# A helical minibinder for an RsbU-like phosphatase protein

The target is a phosphoserine phosphatase RsbU-like protein from Micrococcales, and the sequence used here may represent just one of its domains. Its site is a mostly helical surface where aliphatic side chains lie among histidines, small polar residues and acidic groups.

Target sequence: MTVDAVDRVRQSYRVAFLRYLPRREEAALLTGYDIGRAALKERVSVVALSAIHHEVLTEALLEDGADAAHTITSAEQFLAEVLAPFDLASGVVGDLAPKPGAAGR

The binder has 67 residues and meets the site with two helices joined by an aspartate-rich stretch.

Starting design: SSAAIKAKALAILRRFGDIIEIFKNRNSDDDDDDDDDDDDDGDDEEREFLKIAKEFIRSLRDVVDSD

This is the structural model for those sequences.
Amino acid sequence: MTVDAVDRVRQSYRVAFLRYLPRREEAALLTGYDIGRAALKERVSVVALSAIHHEVLTEALLEDGADAAHTITSAEQFLAEVLAPFDLASGVVGDLAPKPGAAGR
Amino acid sequence: SSAAIKAKALAILRRFGDIIEIFKNRNSDDDDDDDDDDDDDGDDEEREFLKIAKEFIRSLRDVVDSD
Repeated sequence: MTVDAVDRVRQSYRVAFLRYLPRREEAALLTGYDIGRAALKERVSVVALSAIHHEVLTEALLEDGADAAHTITSAEQFLAEVLAPFDLASGVVGDLAPKPGAAGR
Repeated sequence: SSAAIKAKALAILRRFGDIIEIFKNRNSDDDDDDDDDDDDDGDDEEREFLKIAKEFIRSLRDVVDSD
């Protein structure tokens, strides 16, 4: 577990999310995906990523003039992109369980 | 209204923050032994947390949709 990796991910997350908010540009989502890949590679947990998301979303909601509905829906879309590498990795690893009707878990 | 959405969202986020702290303490592998009867390993806990996180995300979405 590396605190330095968590701090680097947090910094990248905040910058990319705040860039995504104004116009929901695809390039910022791509950066979100890259952040997820980097976090996965450096073994930053989903709990740590969620703590980062919680911090960044709270800050964004508190900004002067923030549109709360826009901010929340943008945050949901951005987080989904950041977690996409984790979903892919989990799908590969999660295939160990028997399949008694639970499609894909 | 925007102010009402903000207030509800911040309350939900505060509760989510509390849950995050609980899981950080349960998953502090390094050492402590506060909860020494480890159930299995990190995979089950991560899966449990993802389910909870999705519920909190849904709660935030409901705040937006209901206002």

All structures and binding effects described here come from computation, and none from measurement. Each mutant carries one or more swaps in the binder and is compared with the working design, the best so far, which at the outset is the starting design.

## The first helix near target His54 and Ile72

The first mutant carries p.Leu13Phe. Binder Leu13 rests against target His54 and Leu57, and its backbone hydrogen-bonds to His54. The mutant is a far poorer predicted binder and is set aside. No reliable placement on the target emerges, so its contacts cannot be read. A rigid aromatic ring may fit badly where a branched aliphatic side chain sits comfortably.

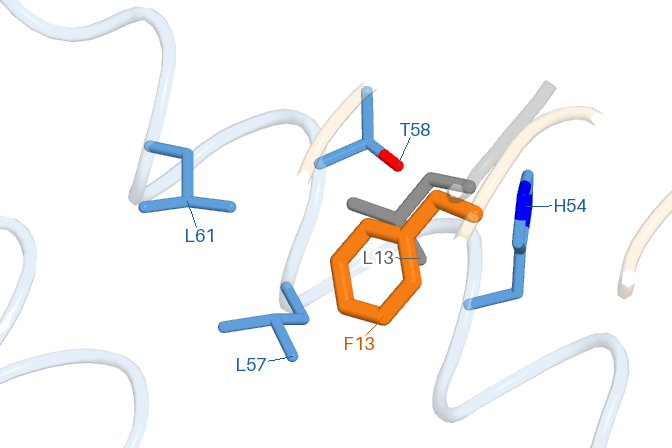
The p.Leu13Phe swap, with the old side chain in gray, the new one in orange, and target His54, Leu57, Thr58 and Leu61 in blue. Dashes in these pictures mark polar contacts in a single prediction; the text follows the consensus of the predictions, so the two can differ.

The swaps p.Ile5Met and p.Ala9Tyr come together. Binder Ile5 lies against target Ala68, and binder Ala9 against target Ile72. The pair is predicted to weaken binding greatly and is dropped. The arrangement of the complex becomes uncertain. Tyrosine could crowd a space that alanine fills, but neither swap is tested alone, so the cause remains open.

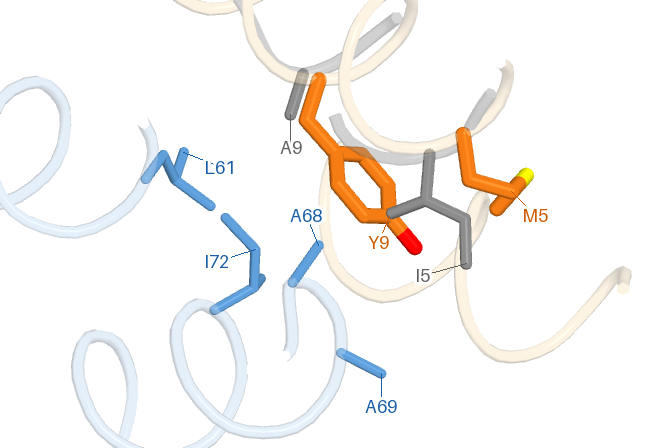
The p.Ile5Met and p.Ala9Tyr swaps beside target Leu61, Ala68, Ala69 and Ile72.

In p.Phe16Leu, the binder gives up a ring that leans on target Ser50. This mutant ranks worse, and Phe16 stays. Leu16 makes no lasting contact with the target, probably because the shorter side chain cannot span the gap.

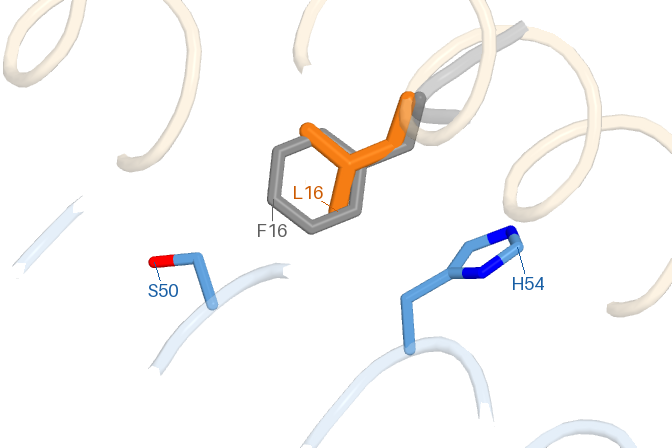
The p.Phe16Leu swap near target Ser50 and His54.

Binder Gly17, which only grazes target His54, gains a side chain in p.Gly17Thr. The swap is computed to be strongly unfavorable and is not kept. The model offers no trustworthy binding geometry. Threonine branches at its beta carbon, which might strain the helix or put bulk too close to the target.

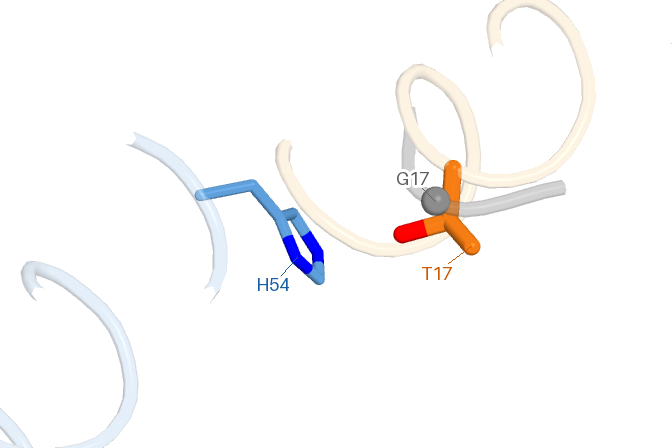
The p.Gly17Thr swap beside target His54.

## The second helix around target Glu76

The swap p.Ile57Met alters a binder residue that contacts target Glu76 and Leu79. The mutant is a better predicted binder and becomes the working design. Met57 keeps those partners and also reaches target Ala80, while binder Arg61 now nestles against Glu76. A longer, unbranched side chain seems to follow this surface more closely than isoleucine can.

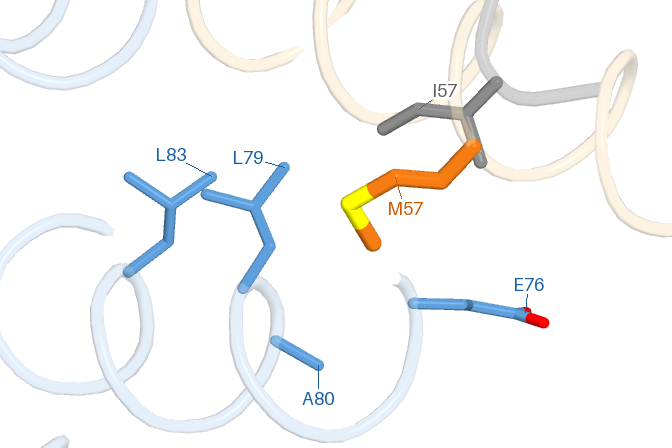
The p.Ile57Met swap among target Glu76, Leu79, Ala80 and Leu83.

One turn along, p.Arg61Asp replaces the binder arginine that lies against target Glu76 and forms a salt bridge with it. The mutant ranks far worse, so Arg61 remains. Asp61 places a negative charge close to the glutamate, and trading attraction for repulsion is the likely cause.

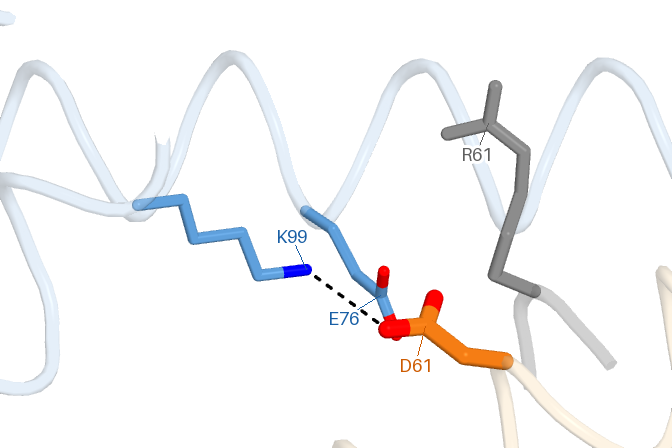
The p.Arg61Asp swap with target Glu76 and Lys99.

## The first helix from target His54 to Val47

The glycine that skims target His54 changes again in p.Gly17Asn. Predicted binding is essentially unchanged, and the working design keeps glycine. Asn17 settles against His54 without evident benefit. The position can therefore hold a side chain, which suggests that threonine's difficulty lies in its branching next to the backbone more than in its size.

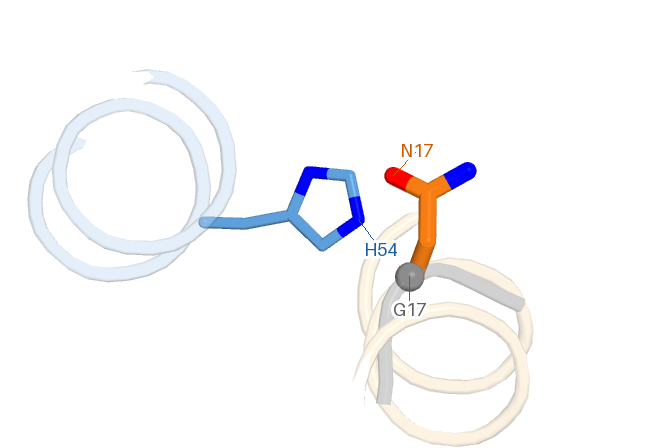
The p.Gly17Asn swap next to target His54.

With p.Lys24Glu, the charge is reversed on a binder residue that only brushes target Val47 and Ala51. The mutant ranks about level and is not adopted. Glu24 makes contact with Val47. These target neighbors are uncharged, which may explain why the sign of the charge matters so little here.

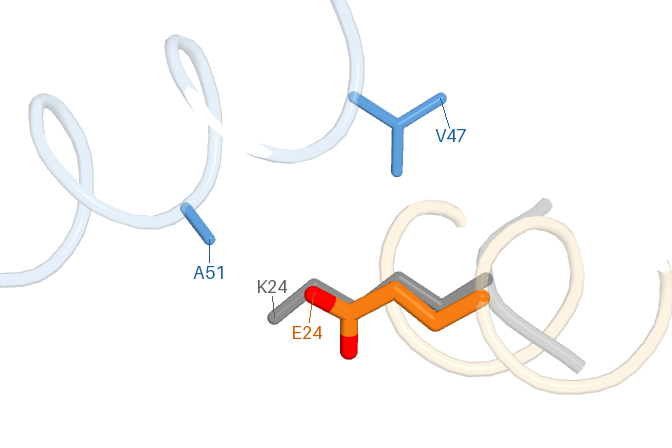
The p.Lys24Glu swap near target Val47 and Ala51.

The swap p.Phe16Leu returns, now alongside Met57, and removes the binder ring that meets target Ser50. It is expected to hurt here too and is discarded. Leucine again fails to hold a contact with the target, supporting the idea that this position needs reach as well as hydrophobicity.

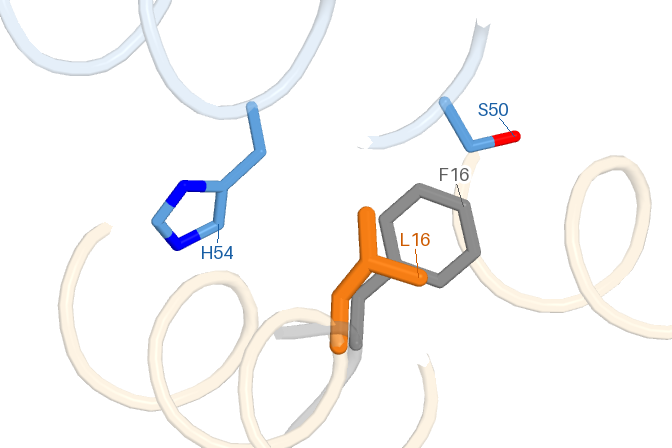
The p.Phe16Leu swap with target Ser50 and His54.

## Both helices around target Leu57

On the second helix, p.Leu60Met changes a binder residue in only glancing contact with target Leu57 and Ile72. The swap is predicted to strengthen binding and joins Met57 in the working design. Met60 lies firmly against Ile72. Elsewhere, binder Phe56 gains contact with target His53 and Leu79, and binder Leu50 with target Asp87. The flexible methionine may let the whole helix seat more snugly.

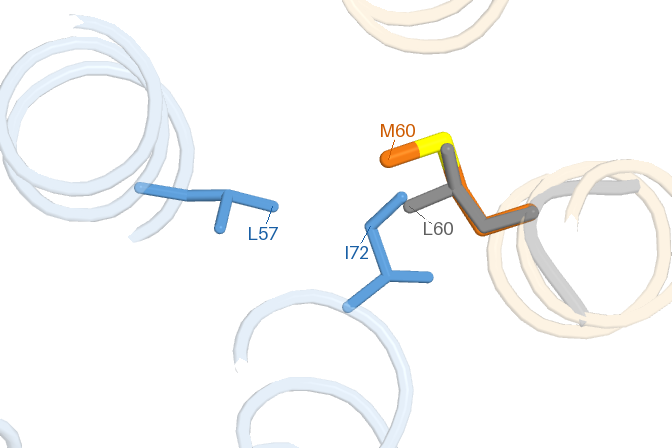
The p.Leu60Met swap beside target Leu57 and Ile72.

Another mutant combines p.Leu13Phe with p.Lys24Asn. Binder Leu13 touches target His54 and Leu57 and makes its backbone hydrogen bond to His54, while binder Lys24 sits at the fringe of target Val47 and Ala51. The combination ranks far worse, and neither swap is kept. Phe13 retains the leucine's interactions and adds target Thr58, and Asn24 meets Val47, but binder Phe56 loses target His53 and Leu79. The ring may wedge the second helix away from the site. Its earlier result alone makes Phe13 the likelier cause, although Asn24 is not tested separately.

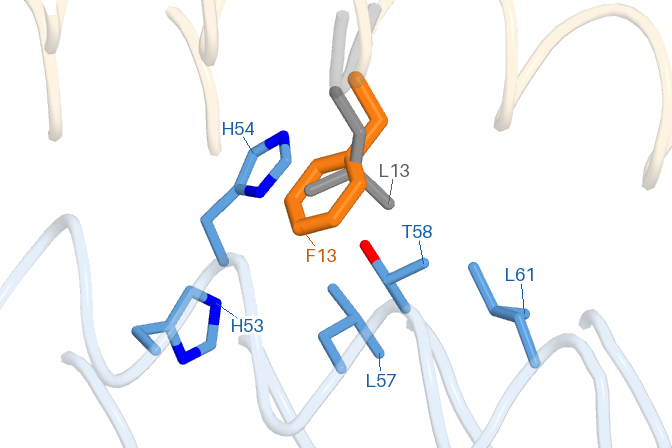
The p.Leu13Phe swap among target His53, His54, Leu57, Thr58 and Leu61.

## The flanks near target Ala68 and Val46

The swaps p.Ser2Asn and p.Glu46Asn fall on different helices. Binder Ser2 makes slight contact with target Ala66 and Ala68, and binder Glu46 rests on target Val46 and Phe86. Together the swaps are computed to be favorable, and both enter the working design. Asn2 hydrogen-bonds to the backbone of Ala66 and Ala68. Asn46 keeps the glutamate's partners and adds a hydrogen bond to the backbone of Val46, while binder Glu45 gains contact with target Val47. An amide can both donate and accept hydrogen bonds, which plausibly suits exposed backbone, but the benefit cannot be assigned to either swap.

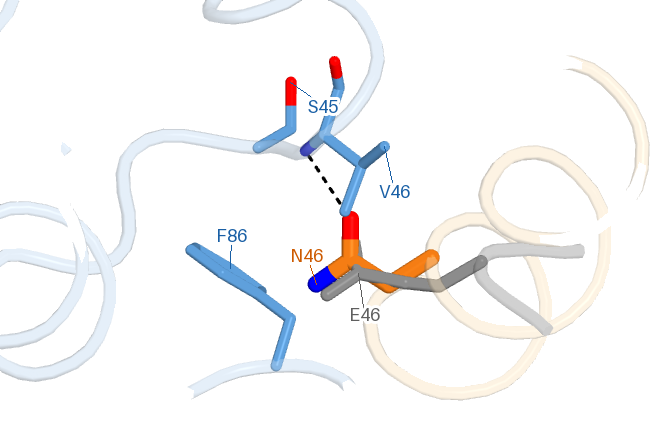
The p.Glu46Asn swap with target Ser45, Val46 and Phe86.

In p.Ala9Gly, the binder loses the methyl group that meets target Ile72. The predicted effect is roughly neutral, and alanine stays. Gly9 has only faint contact with target Leu61 and Ile72. Binder Lys6 loses its hydrogen bond to the backbone of target Leu61, while binder Leu13 gains target Thr58, so small losses and gains may cancel.

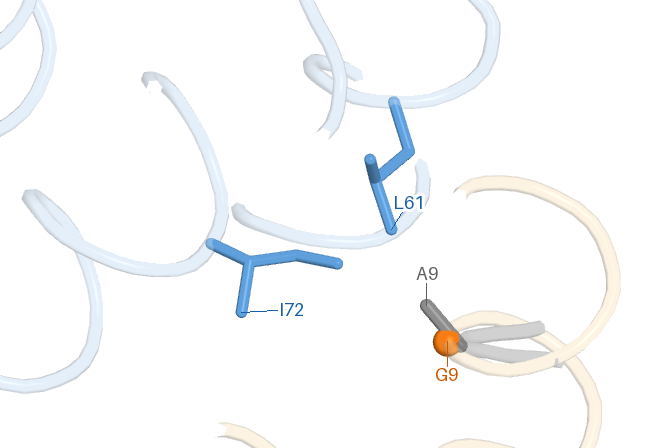
The p.Ala9Gly swap near target Leu61 and Ile72.

The next mutant pairs p.Ile19Thr with p.Phe49Met. Binder Ile19 has no persistent target contact, whereas binder Phe49 covers target Val46, Val47 and Ser50. It ranks much like the working design, which stands. Thr19 also stays clear of the target. Met49 keeps the valines but loses Ser50, and binder Asn46 loses target Phe86. The contacts do not explain why these losses cost so little, though covering the valines may be what matters most.

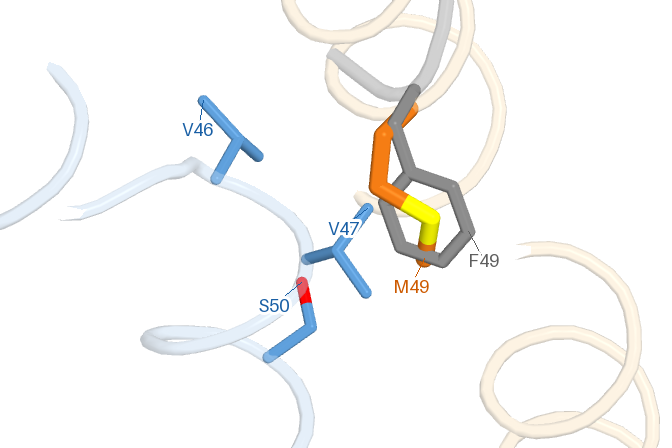
The p.Phe49Met swap against target Val46, Val47 and Ser50.

## The second helix beside target Asp87

The swap p.Lys54His replaces a binder lysine that forms a salt bridge with target Asp87. Predicted binding hardly moves, and lysine is retained. Binder His54 lies against Asp87 and hydrogen-bonds to it, which apparently makes up for the salt bridge.

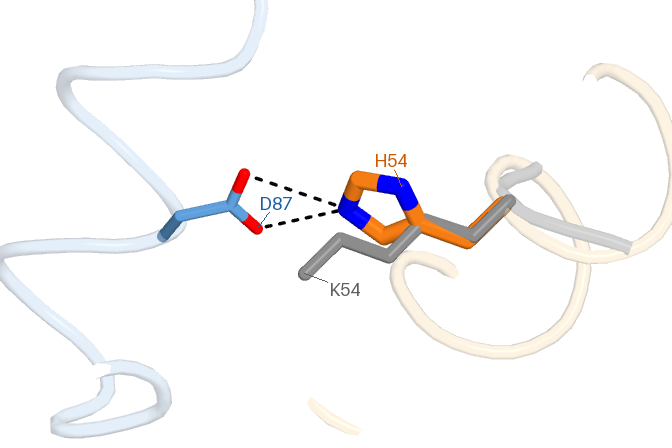
The p.Lys54His swap beside target Asp87.

A further mutant joins p.Lys54His to p.Asp65Glu, changing both the binder's salt-bridge partner for target Asp87 and an aspartate with no regular target contact. It ranks about the same as the working design and is not carried forward. The histidine again touches and hydrogen-bonds to Asp87. Binder Glu65 stays off the target, consistent with a conservative change outside the interface.

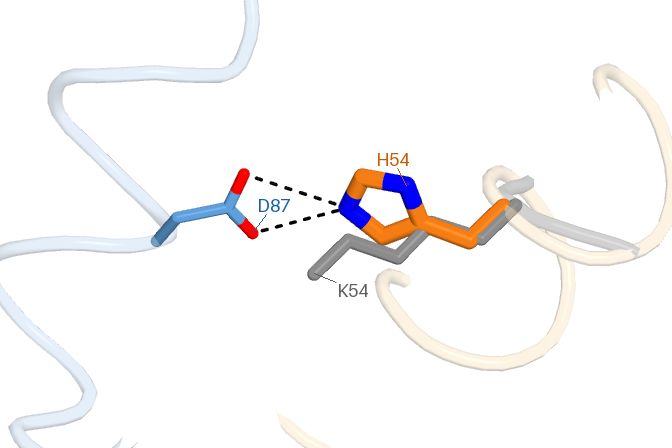
The p.Lys54His swap and its target neighbor Asp87.

## The interface as a whole

The best design overall carries p.Ser2Asn, p.Glu46Asn, p.Ile57Met and p.Leu60Met. It is a far better predicted binder than the starting design, and its interface is modelled with confidence.

Final design: SNAAIKAKALAILRRFGDIIEIFKNRNSDDDDDDDDDDDDDGDDENREFLKIAKEFMRSMRDVVDSD

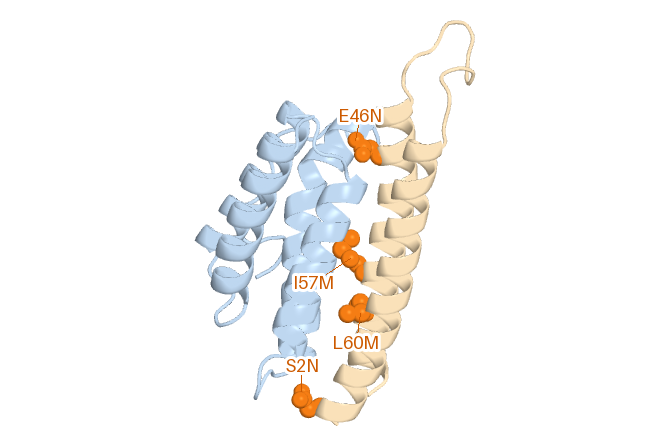
The whole final complex, with the target in pale blue, the binder in pale orange, and side chains that differ from the start as orange spheres.

Along the binder's first helix, the predictions favor hydrophobic side chains of well-matched shape. Leucine at 13 suits target His54 and Leu57, and phenylalanine at 16 reaches target Ser50 and His54. Binder Ile5, Ala9, Leu10, Ile20 and Phe23 extend this face, although their individual importance is not established. Position 9 tolerates alanine or glycine, and position 17 glycine or asparagine.

On the second helix, the predictions favor flexible methionines at 57, against target Glu76, Leu79 and Ala80, and at 60, against target Ile72. Binder Leu50, Phe56 and Val64 add nonpolar contact, and position 49 appears to accept phenylalanine or methionine over target Val46 and Val47. Among polar residues, the favored choices are arginine at 61 for target Glu76, lysine or histidine at 54 for target Asp87, and the asparagines at 2 and 46, taken as a pair, for the target backbone.

The predictions argue against phenylalanine at binder position 13, leucine at 16, threonine at 17, the combination of Met5 and Tyr9, and aspartate at 61 facing target Glu76. Added contact alone is not enough: the favored side chains appear to fit their own patch while leaving both helices seated on the target.